# Design review: a nanobody against a Mesorhizobium RNA-binding protein

Target, an RNA-binding protein from Mesorhizobium (possibly one domain of it): MSLSRCRGVYWPADLNMLQRVFERLCTERRLAKKDRDQRDRLAMEVFQVFDDGTKDEAELLRAISKRRQA

Starting nanobody (VHH): EVKLVESGGGLVQPGGSLRLSCAASGGVFRLYAMGWYRQTPGKQRDLVADITATGSTNYGDSVKGRFTISRDNTKNTVYLQMNSLKPEDTAVYYCARGEGFLLSGDPDDVDYWGQGTQVTVSS

In silico complex, binder last:
Amino acid sequence: MSLSRCRGVYWPADLNMLQRVFERLCTERRLAKKDRDQRDRLAMEVFQVFDDGTKDEAELLRAISKRRQA
Amino acid sequence: EVKLVESGGGLVQPGGSLRLSCAASGGVFRLYAMGWYRQTPGKQRDLVADITATGSTNYGDSVKGRFTISRDNTKNTVYLQMNSLKPEDTAVYYCARGEGFLLSGDPDDVDYWGQGTQVTVSS
């Protein structure tokens, strides 16, 4: 049985999607490069939500954005 | 703040090997793309190898098959194993951390640079 994924290893399509989600949310939250801590926290949240099972780009955006809108 | 410290450079004969290390401190290491660039006097820094936040690797054409990049997220360290070294590999090698999860090869996409370590390949 070949392993297609290991802990801490992602498919290339996943990486491109996570990058898009991260950049979109940085823009929405007005996080510039100098906003180091805030960008780091967002990056951690994006990976965490993905690792917890949300694998779809639209669902990731909704999960991270809509929780702050309630 | 993020700091990147390279080590492992030196003088080696053609055909020899070196392993470079880059220890990262500050910030969140495992999430960002990391890479190695190299520079000779009077030229831009050129991408040697990068490794994404997800573990995928990319290499410059001149080093494919000879160099291997890897990362250890538990030690916040990136490695460059350089085999079959040629005089053309002589350069200052810089560790780099990207602004996001990918590096494009463009030095302007790099968020943080190390101070560099000299690699010299000569007979």

The site is mostly helical. Target Leu15, Leu18, Phe22, Ala43, Met44 and Phe47 offer nonpolar surface, along with a loop carrying Tyr10, Trp11 and Pro12. Target Asn16 and Gln19 add polar groups, while Lys33, Arg36, Asp37, Arg39 and Asp40 form a charged stretch.

Numbering is sequential along each chain and follows no antibody scheme. Every change is to the binder, and each candidate is built on and compared with the baseline, the best design so far. All structures and binding effects are computed, not measured.

1. Predicted binding with Asp111Glu holds about level. This CDR3 residue trades a salt bridge to target Arg36 for one to Lys33, while binder Glu99 gains a bridge to target Arg39. The longer acid seems to exchange one basic partner for another without net benefit, and the starting design remains the baseline.

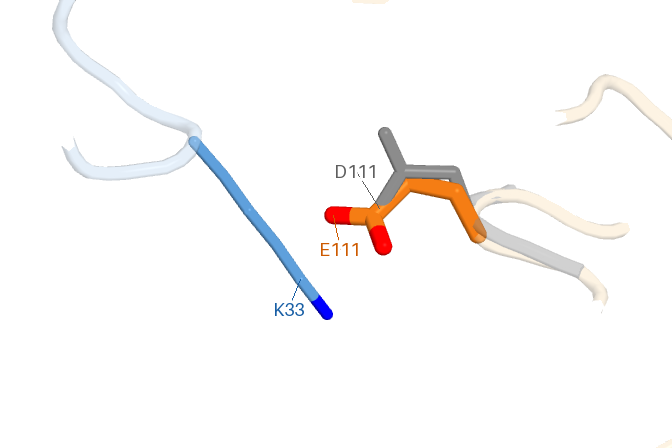
Asp111Glu beside target Lys33, with the old binder laid onto the new pose, the old side chain gray, the new one orange and target residues blue. Dashes in these pictures mark polar contacts in a single prediction; a bond that most other predictions lack is treated as absent in the text.

2. Arg97Glu is predicted to bind more tightly than the baseline. In CDR3, Arg97 only grazes target Asp40, whereas Glu97 forms a salt bridge with target Arg36. In this pose an acid appears to suit the nearby positive charge, even though binder Glu99 loses its bridge to target Lys33. The change is carried forward.

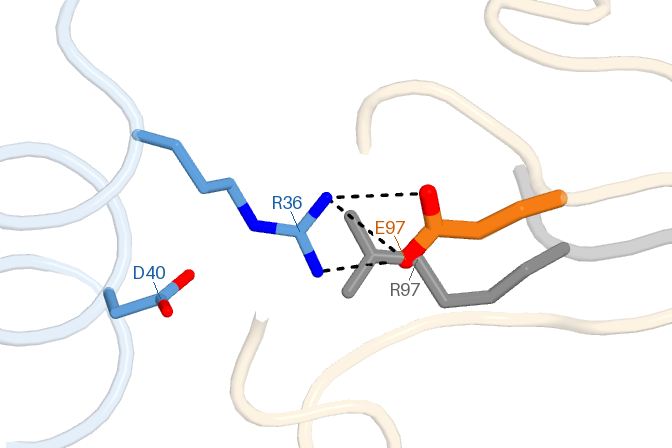
Arg97Glu with target Arg36 and Asp40.

3. Tyr112Gln loosens the binder's modelled hold. The CDR3 tyrosine lies against target Lys33, but glutamine finds no lasting partner, and binder Val28 and Leu31 lose contact with target Asp40. A broad ring probably supports the lysine's aliphatic stem better than a flexible amide does. Tyr112 stays.

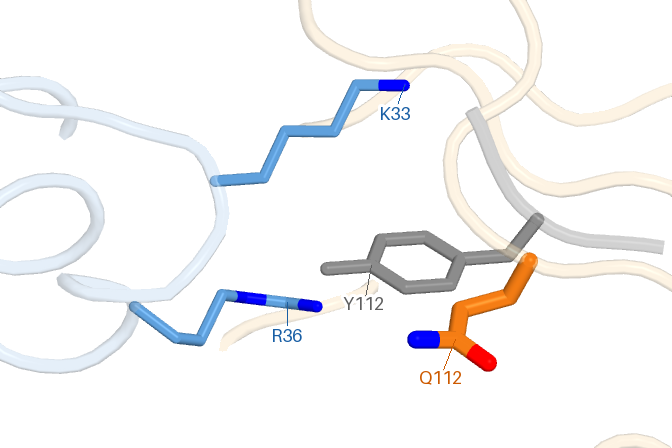
Tyr112Gln with target Lys33 and Arg36.

4. Next to the baseline, Thr54Trp/Tyr112Lys is predicted to bind far worse. Thr54 in CDR2 rests on target Tyr10, and Tyr112 on target Lys33, but the variant cannot be placed reliably. Excess bulk at 54 or a positive charge near the target's basic residues could be responsible. Neither change is kept.

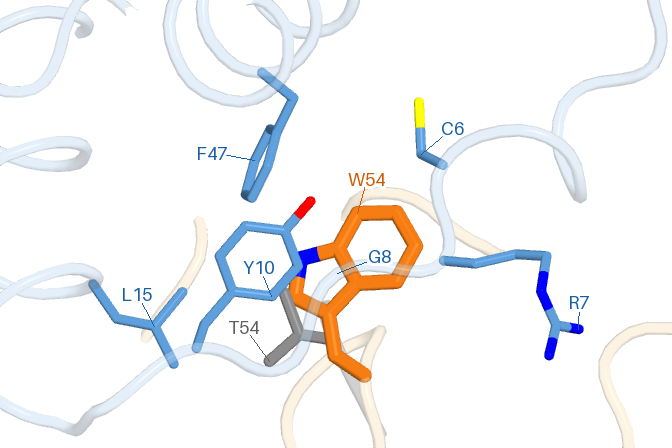
Thr54Trp among target Cys6, Arg7, Gly8, Tyr10, Leu15 and Phe47.

5. Computed binding with Thr54Arg/Ser56Gly/Tyr112Arg worsens. Arg54 keeps the contact with target Tyr10 and adds a salt bridge to target Asp51, while CDR2 position 56 has no stable partner before or after. Arg112 gives up the packing against target Lys33 and sits near target Arg36. That repulsion may outweigh the new bridge, though the changes are not tested separately. The baseline stands.

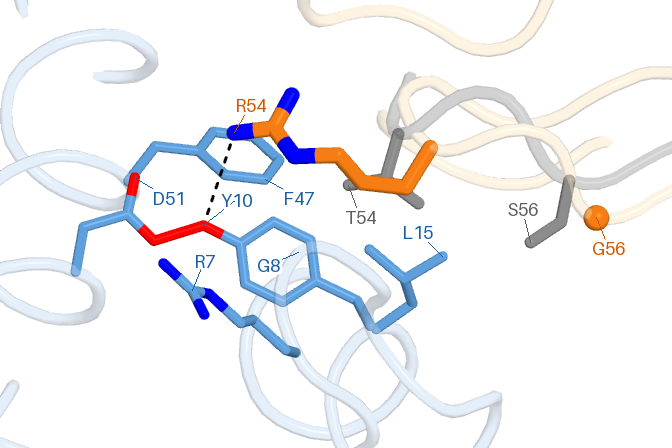
Thr54Arg/Ser56Gly with target Arg7, Gly8, Tyr10, Leu15, Phe47 and Asp51.

6. Phe29His/Thr54Glu is expected to give a tighter binder than the baseline. CDR1 position 29 only brushes target Arg36 with either ring. Glu54 retains target Tyr10 and also reaches Leu15. The wider packing is a plausible source of the gain, but a contribution from His29 cannot be excluded. Both changes are carried forward.

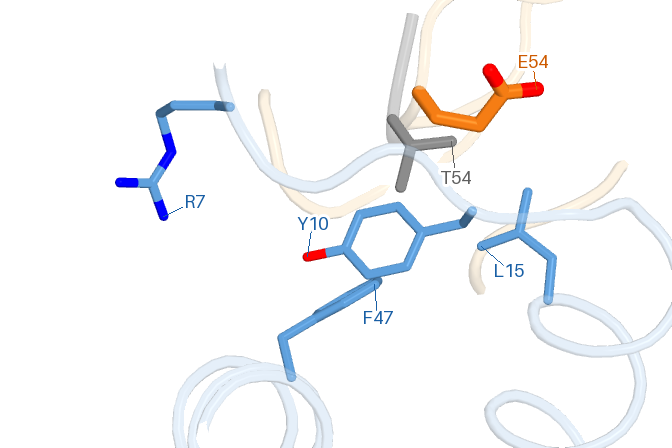
Thr54Glu with target Arg7, Tyr10, Leu15 and Phe47.

7. With Glu99Leu, the predicted hold on the target is looser. This CDR3 position keeps its backbone hydrogen bond to target Arg39. Elsewhere, binder Leu31 leaves target Asp40 while other contacts form, so the contacts do not readily explain the loss. A nonpolar side chain may be poorly suited to these charged surroundings. Glu99 stays.

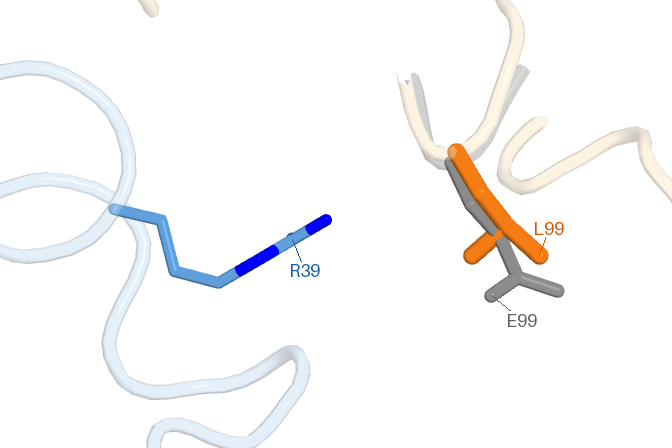
Glu99Leu beside target Arg39.

8. Next to the baseline, Glu99Gln is predicted to bind about equally well. The backbone hydrogen bond to target Arg39 persists and no other contact changes. Glutamine keeps glutamate's size and polar character, which suggests that the charge itself matters little here. The baseline is unchanged.

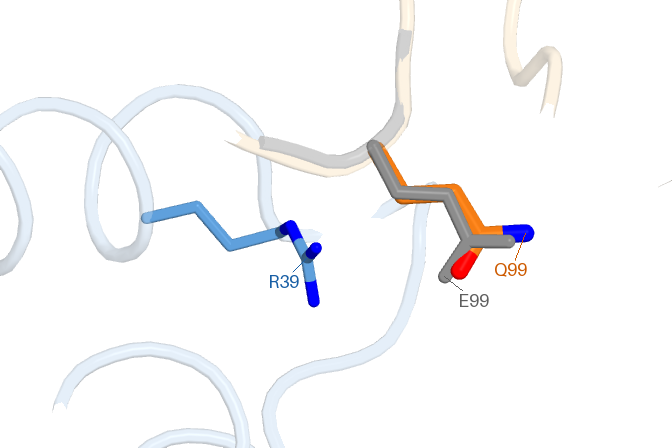
Glu99Gln beside target Arg39.

9. Predicted binding with Glu54Ser/Glu97Arg/Glu99Gly improves. The pose shifts, and Ser54 sits against target Trp11, Pro12 and Leu15, leaving Tyr10. Position 97 swaps its salt bridge to target Arg36 for one to Asp40, which arginine scarcely reaches in the starting pose. Gly99 loses the backbone bond to target Arg39, while binder Val28 and Leu102 gain packing against target Met44 and Gln19, respectively. Smaller residues at 54 and 99 may let the binder settle where arginine becomes useful, but no single change can be credited. All three are carried forward.

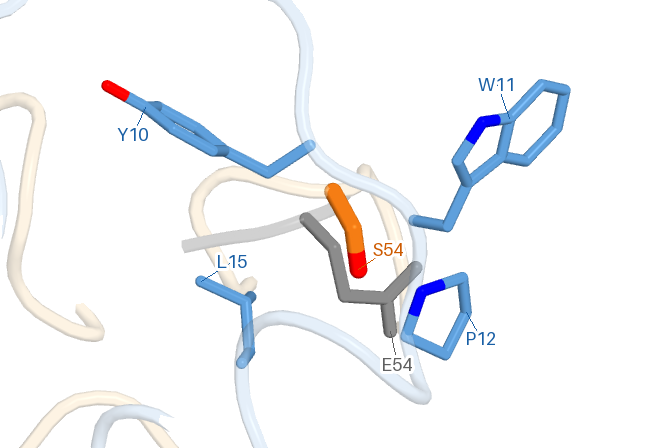
Glu54Ser with target Tyr10, Trp11, Pro12 and Leu15, the old binder laid onto the new pose.

10. Gly100Val is predicted to bind far more loosely than the baseline. Gly100 in CDR3 makes only glancing contact with target Gln19, yet the valine variant has no dependable pose. Glycine probably permits a backbone shape or a close approach that a branched side chain prevents. Gly100 stays.

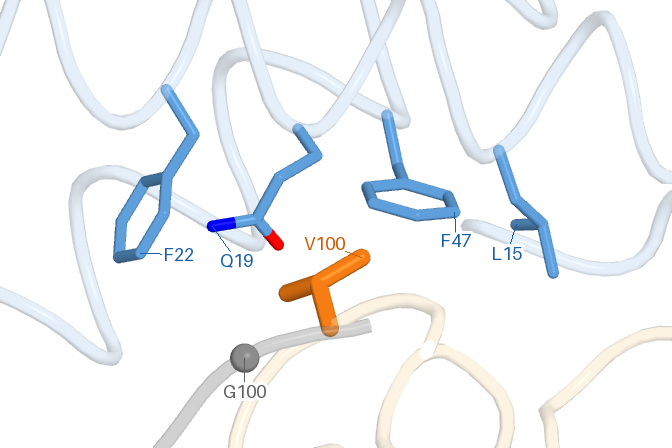
Gly100Val laid onto the baseline pose, with target Leu15, Gln19, Phe22 and Phe47.

11. Leu31Phe/Phe101Gln/Leu102His greatly loosens the modelled hold. In the baseline, CDR1 Leu31 covers target Ala43, Met44 and Phe47. In CDR3, Phe101 nestles among target Leu18, Gln19, Phe22, Ala43 and Phe47, and Leu102 meets target Leu15, Asn16 and Gln19. The variant's placement is uncertain. Putting polar groups against this largely nonpolar surface is a likely cause, although no change is isolated. None is kept.

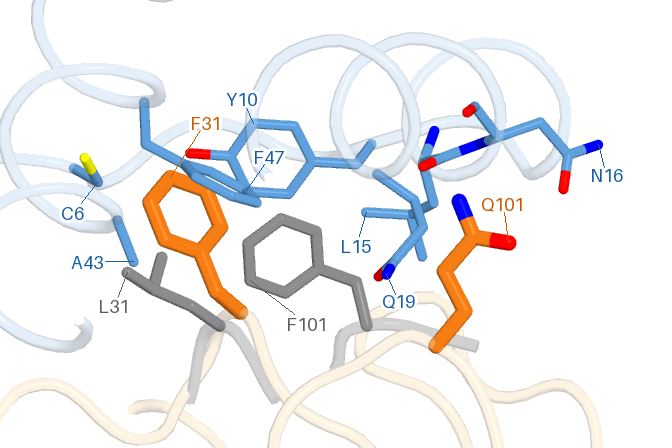
Leu31Phe/Phe101Gln laid onto the baseline pose, with target Cys6, Tyr10, Leu15, Asn16, Gln19, Ala43 and Phe47.

12. Compared with the baseline, Leu31Val is computed to bind worse. Valine still touches target Met44 and Phe47 but loses Ala43. Binder Ser54 also parts from target Pro12 and Leu15, and Arg97 loses its bridge to target Asp40. The shorter side chain may underfill the patch and unsettle other contacts. Leu31 stays.

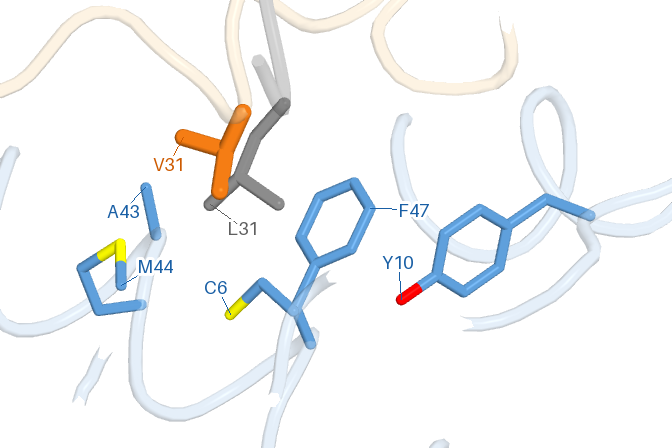
Leu31Val with target Cys6, Tyr10, Ala43, Met44 and Phe47.

13. Predicted binding with Arg30Ser/Ser54Thr/Gly99Leu worsens. CDR1 position 30 loses target Arg7, and Thr54 contacts target Tyr10 in place of Trp11, Pro12 and Leu15. Leu99 gains packing with target Lys33 and a backbone bond to Arg39, but the bridge from binder Arg97 to target Asp40 breaks. The new contacts apparently fail to repay the losses, and the baseline stands.

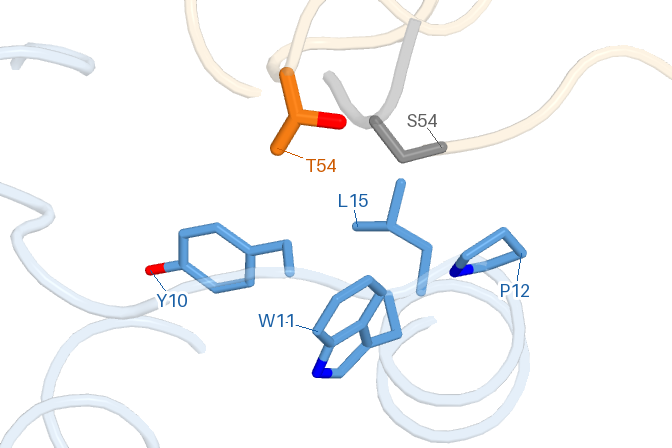
Ser54Thr with target Tyr10, Trp11, Pro12 and Leu15.

14. Arg30Ser alone is expected to give a looser binder than the baseline. Arginine lies against target Arg7, whereas serine has no persistent contact. Binder Ser54 loses target Pro12, and Arg97 again loses target Asp40. Since Arg30 and its partner are both positive, its value probably lies in reach and packing. This change could explain some of the previous candidate's decline. Arg30 stays.

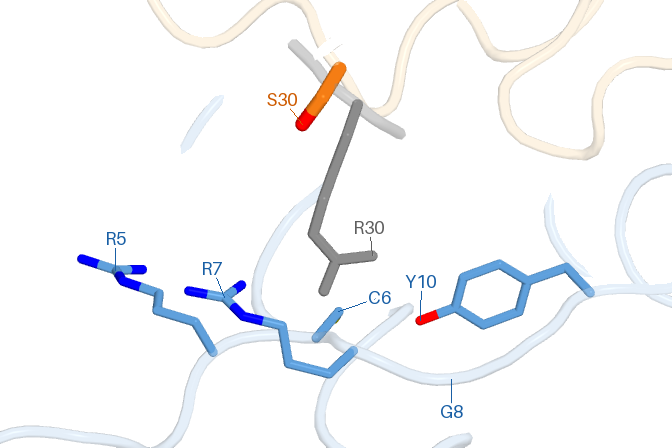
Arg30Ser with target Arg5, Cys6, Arg7, Gly8 and Tyr10.

15. Leu31Tyr tightens the predicted hold. Tyrosine keeps target Met44 and Phe47 and gives up Ala43, while binder Tyr32 gains packing against target Asp40. Valine contacts the same target residues and fares worse, so the benefit may come from the ring's broader surface. This also suggests that an aromatic at 31 is not itself the problem in candidate 11. Tyr31 is carried forward.

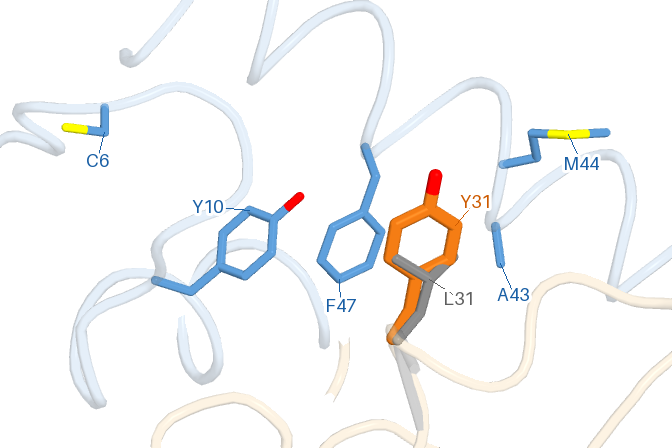
Leu31Tyr with target Cys6, Tyr10, Ala43, Met44 and Phe47.

16. Next to the baseline, Arg97His is predicted to bind far worse. The change removes the arginine that bridges to target Asp40, and no convincing pose emerges. Histidine is shorter and mostly uncharged at neutral pH, so it probably cannot sustain that pairing. Arg97 stays.

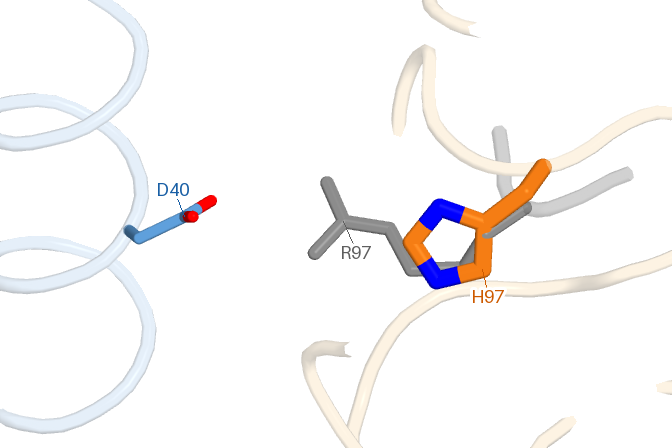
Arg97His beside target Asp40.

17. Modelled binding with Val28Thr/Tyr31Leu/Ser56Thr worsens sharply. Val28 in CDR1 rests against target Asp40 and Met44, whereas the more polar threonine only skims Met44. Leu31 contacts target Ala43 and Phe47 but misses Met44, and position 56 stays marginal to target Pro12. Binder Tyr32 and Ala53 also lose packing. Uncovering target Met44 may contribute, though the changes act together. None is kept.

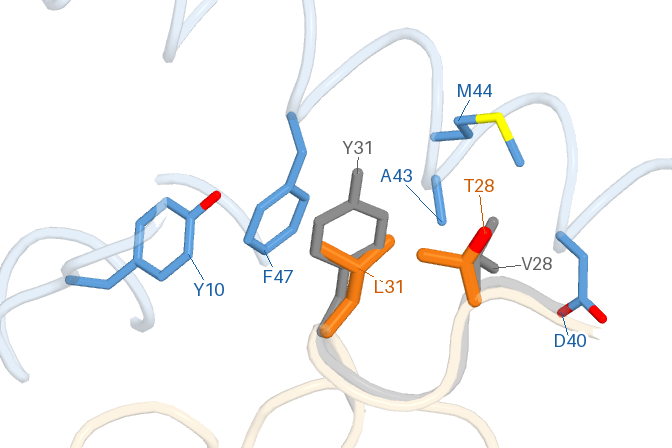
Val28Thr/Tyr31Leu with target Tyr10, Asp40, Ala43, Met44 and Phe47.

The best design overall is candidate 15: EVKLVESGGGLVQPGGSLRLSCAASGGVHRYYAMGWYRQTPGKQRDLVADITASGSTNYGDSVKGRFTISRDNTKNTVYLQMNSLKPEDTAVYYCARGGGFLLSGDPDDVDYWGQGTQVTVSS

It differs from the start by Phe29His/Leu31Tyr/Thr54Ser/Glu99Gly and is predicted to bind far better, with a confidently modelled interface.

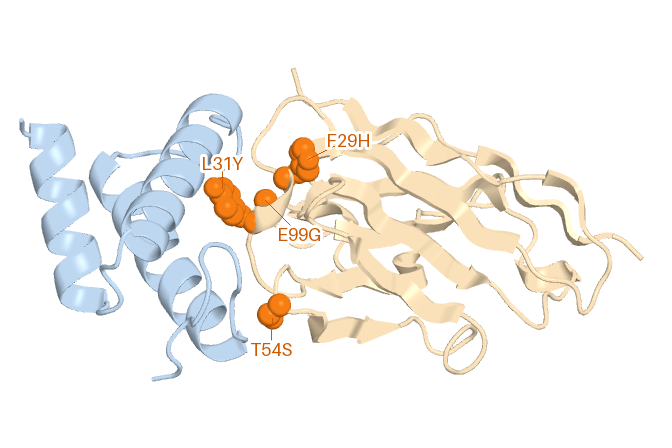
The final complex, with the target pale blue, the binder pale orange and side chains that differ from the start as orange spheres.

The predictions favor a binder that covers the target's nonpolar surface with aromatic and aliphatic side chains. Binder Phe101 and Leu102 span the region around target Leu15, Leu18, Phe22 and Phe47, while Val28 and Tyr31 cover target Met44. At position 31, tyrosine ranks above leucine, and leucine above valine. Binder Arg30 supplies a long side chain against target Arg7.

At the charged stretch, the favored arrangement pairs binder Arg97 and Tyr32 with target Asp40, Asp109 with target Lys33, and the Tyr112 ring with target Arg36. The preferred charge at 97 appears to depend on the pose: glutamate ranks higher in the starting design, while arginine features in the best one alongside the small Ser54 and Gly99.

The predictions argue against valine at 100, histidine at 97, serine at 30, leucine at 99 and glutamine at 112. Polar replacements at 28, 101 and 102, very large residues at 54 and positive charge at 112 also look unfavorable, although that evidence comes only from combined changes.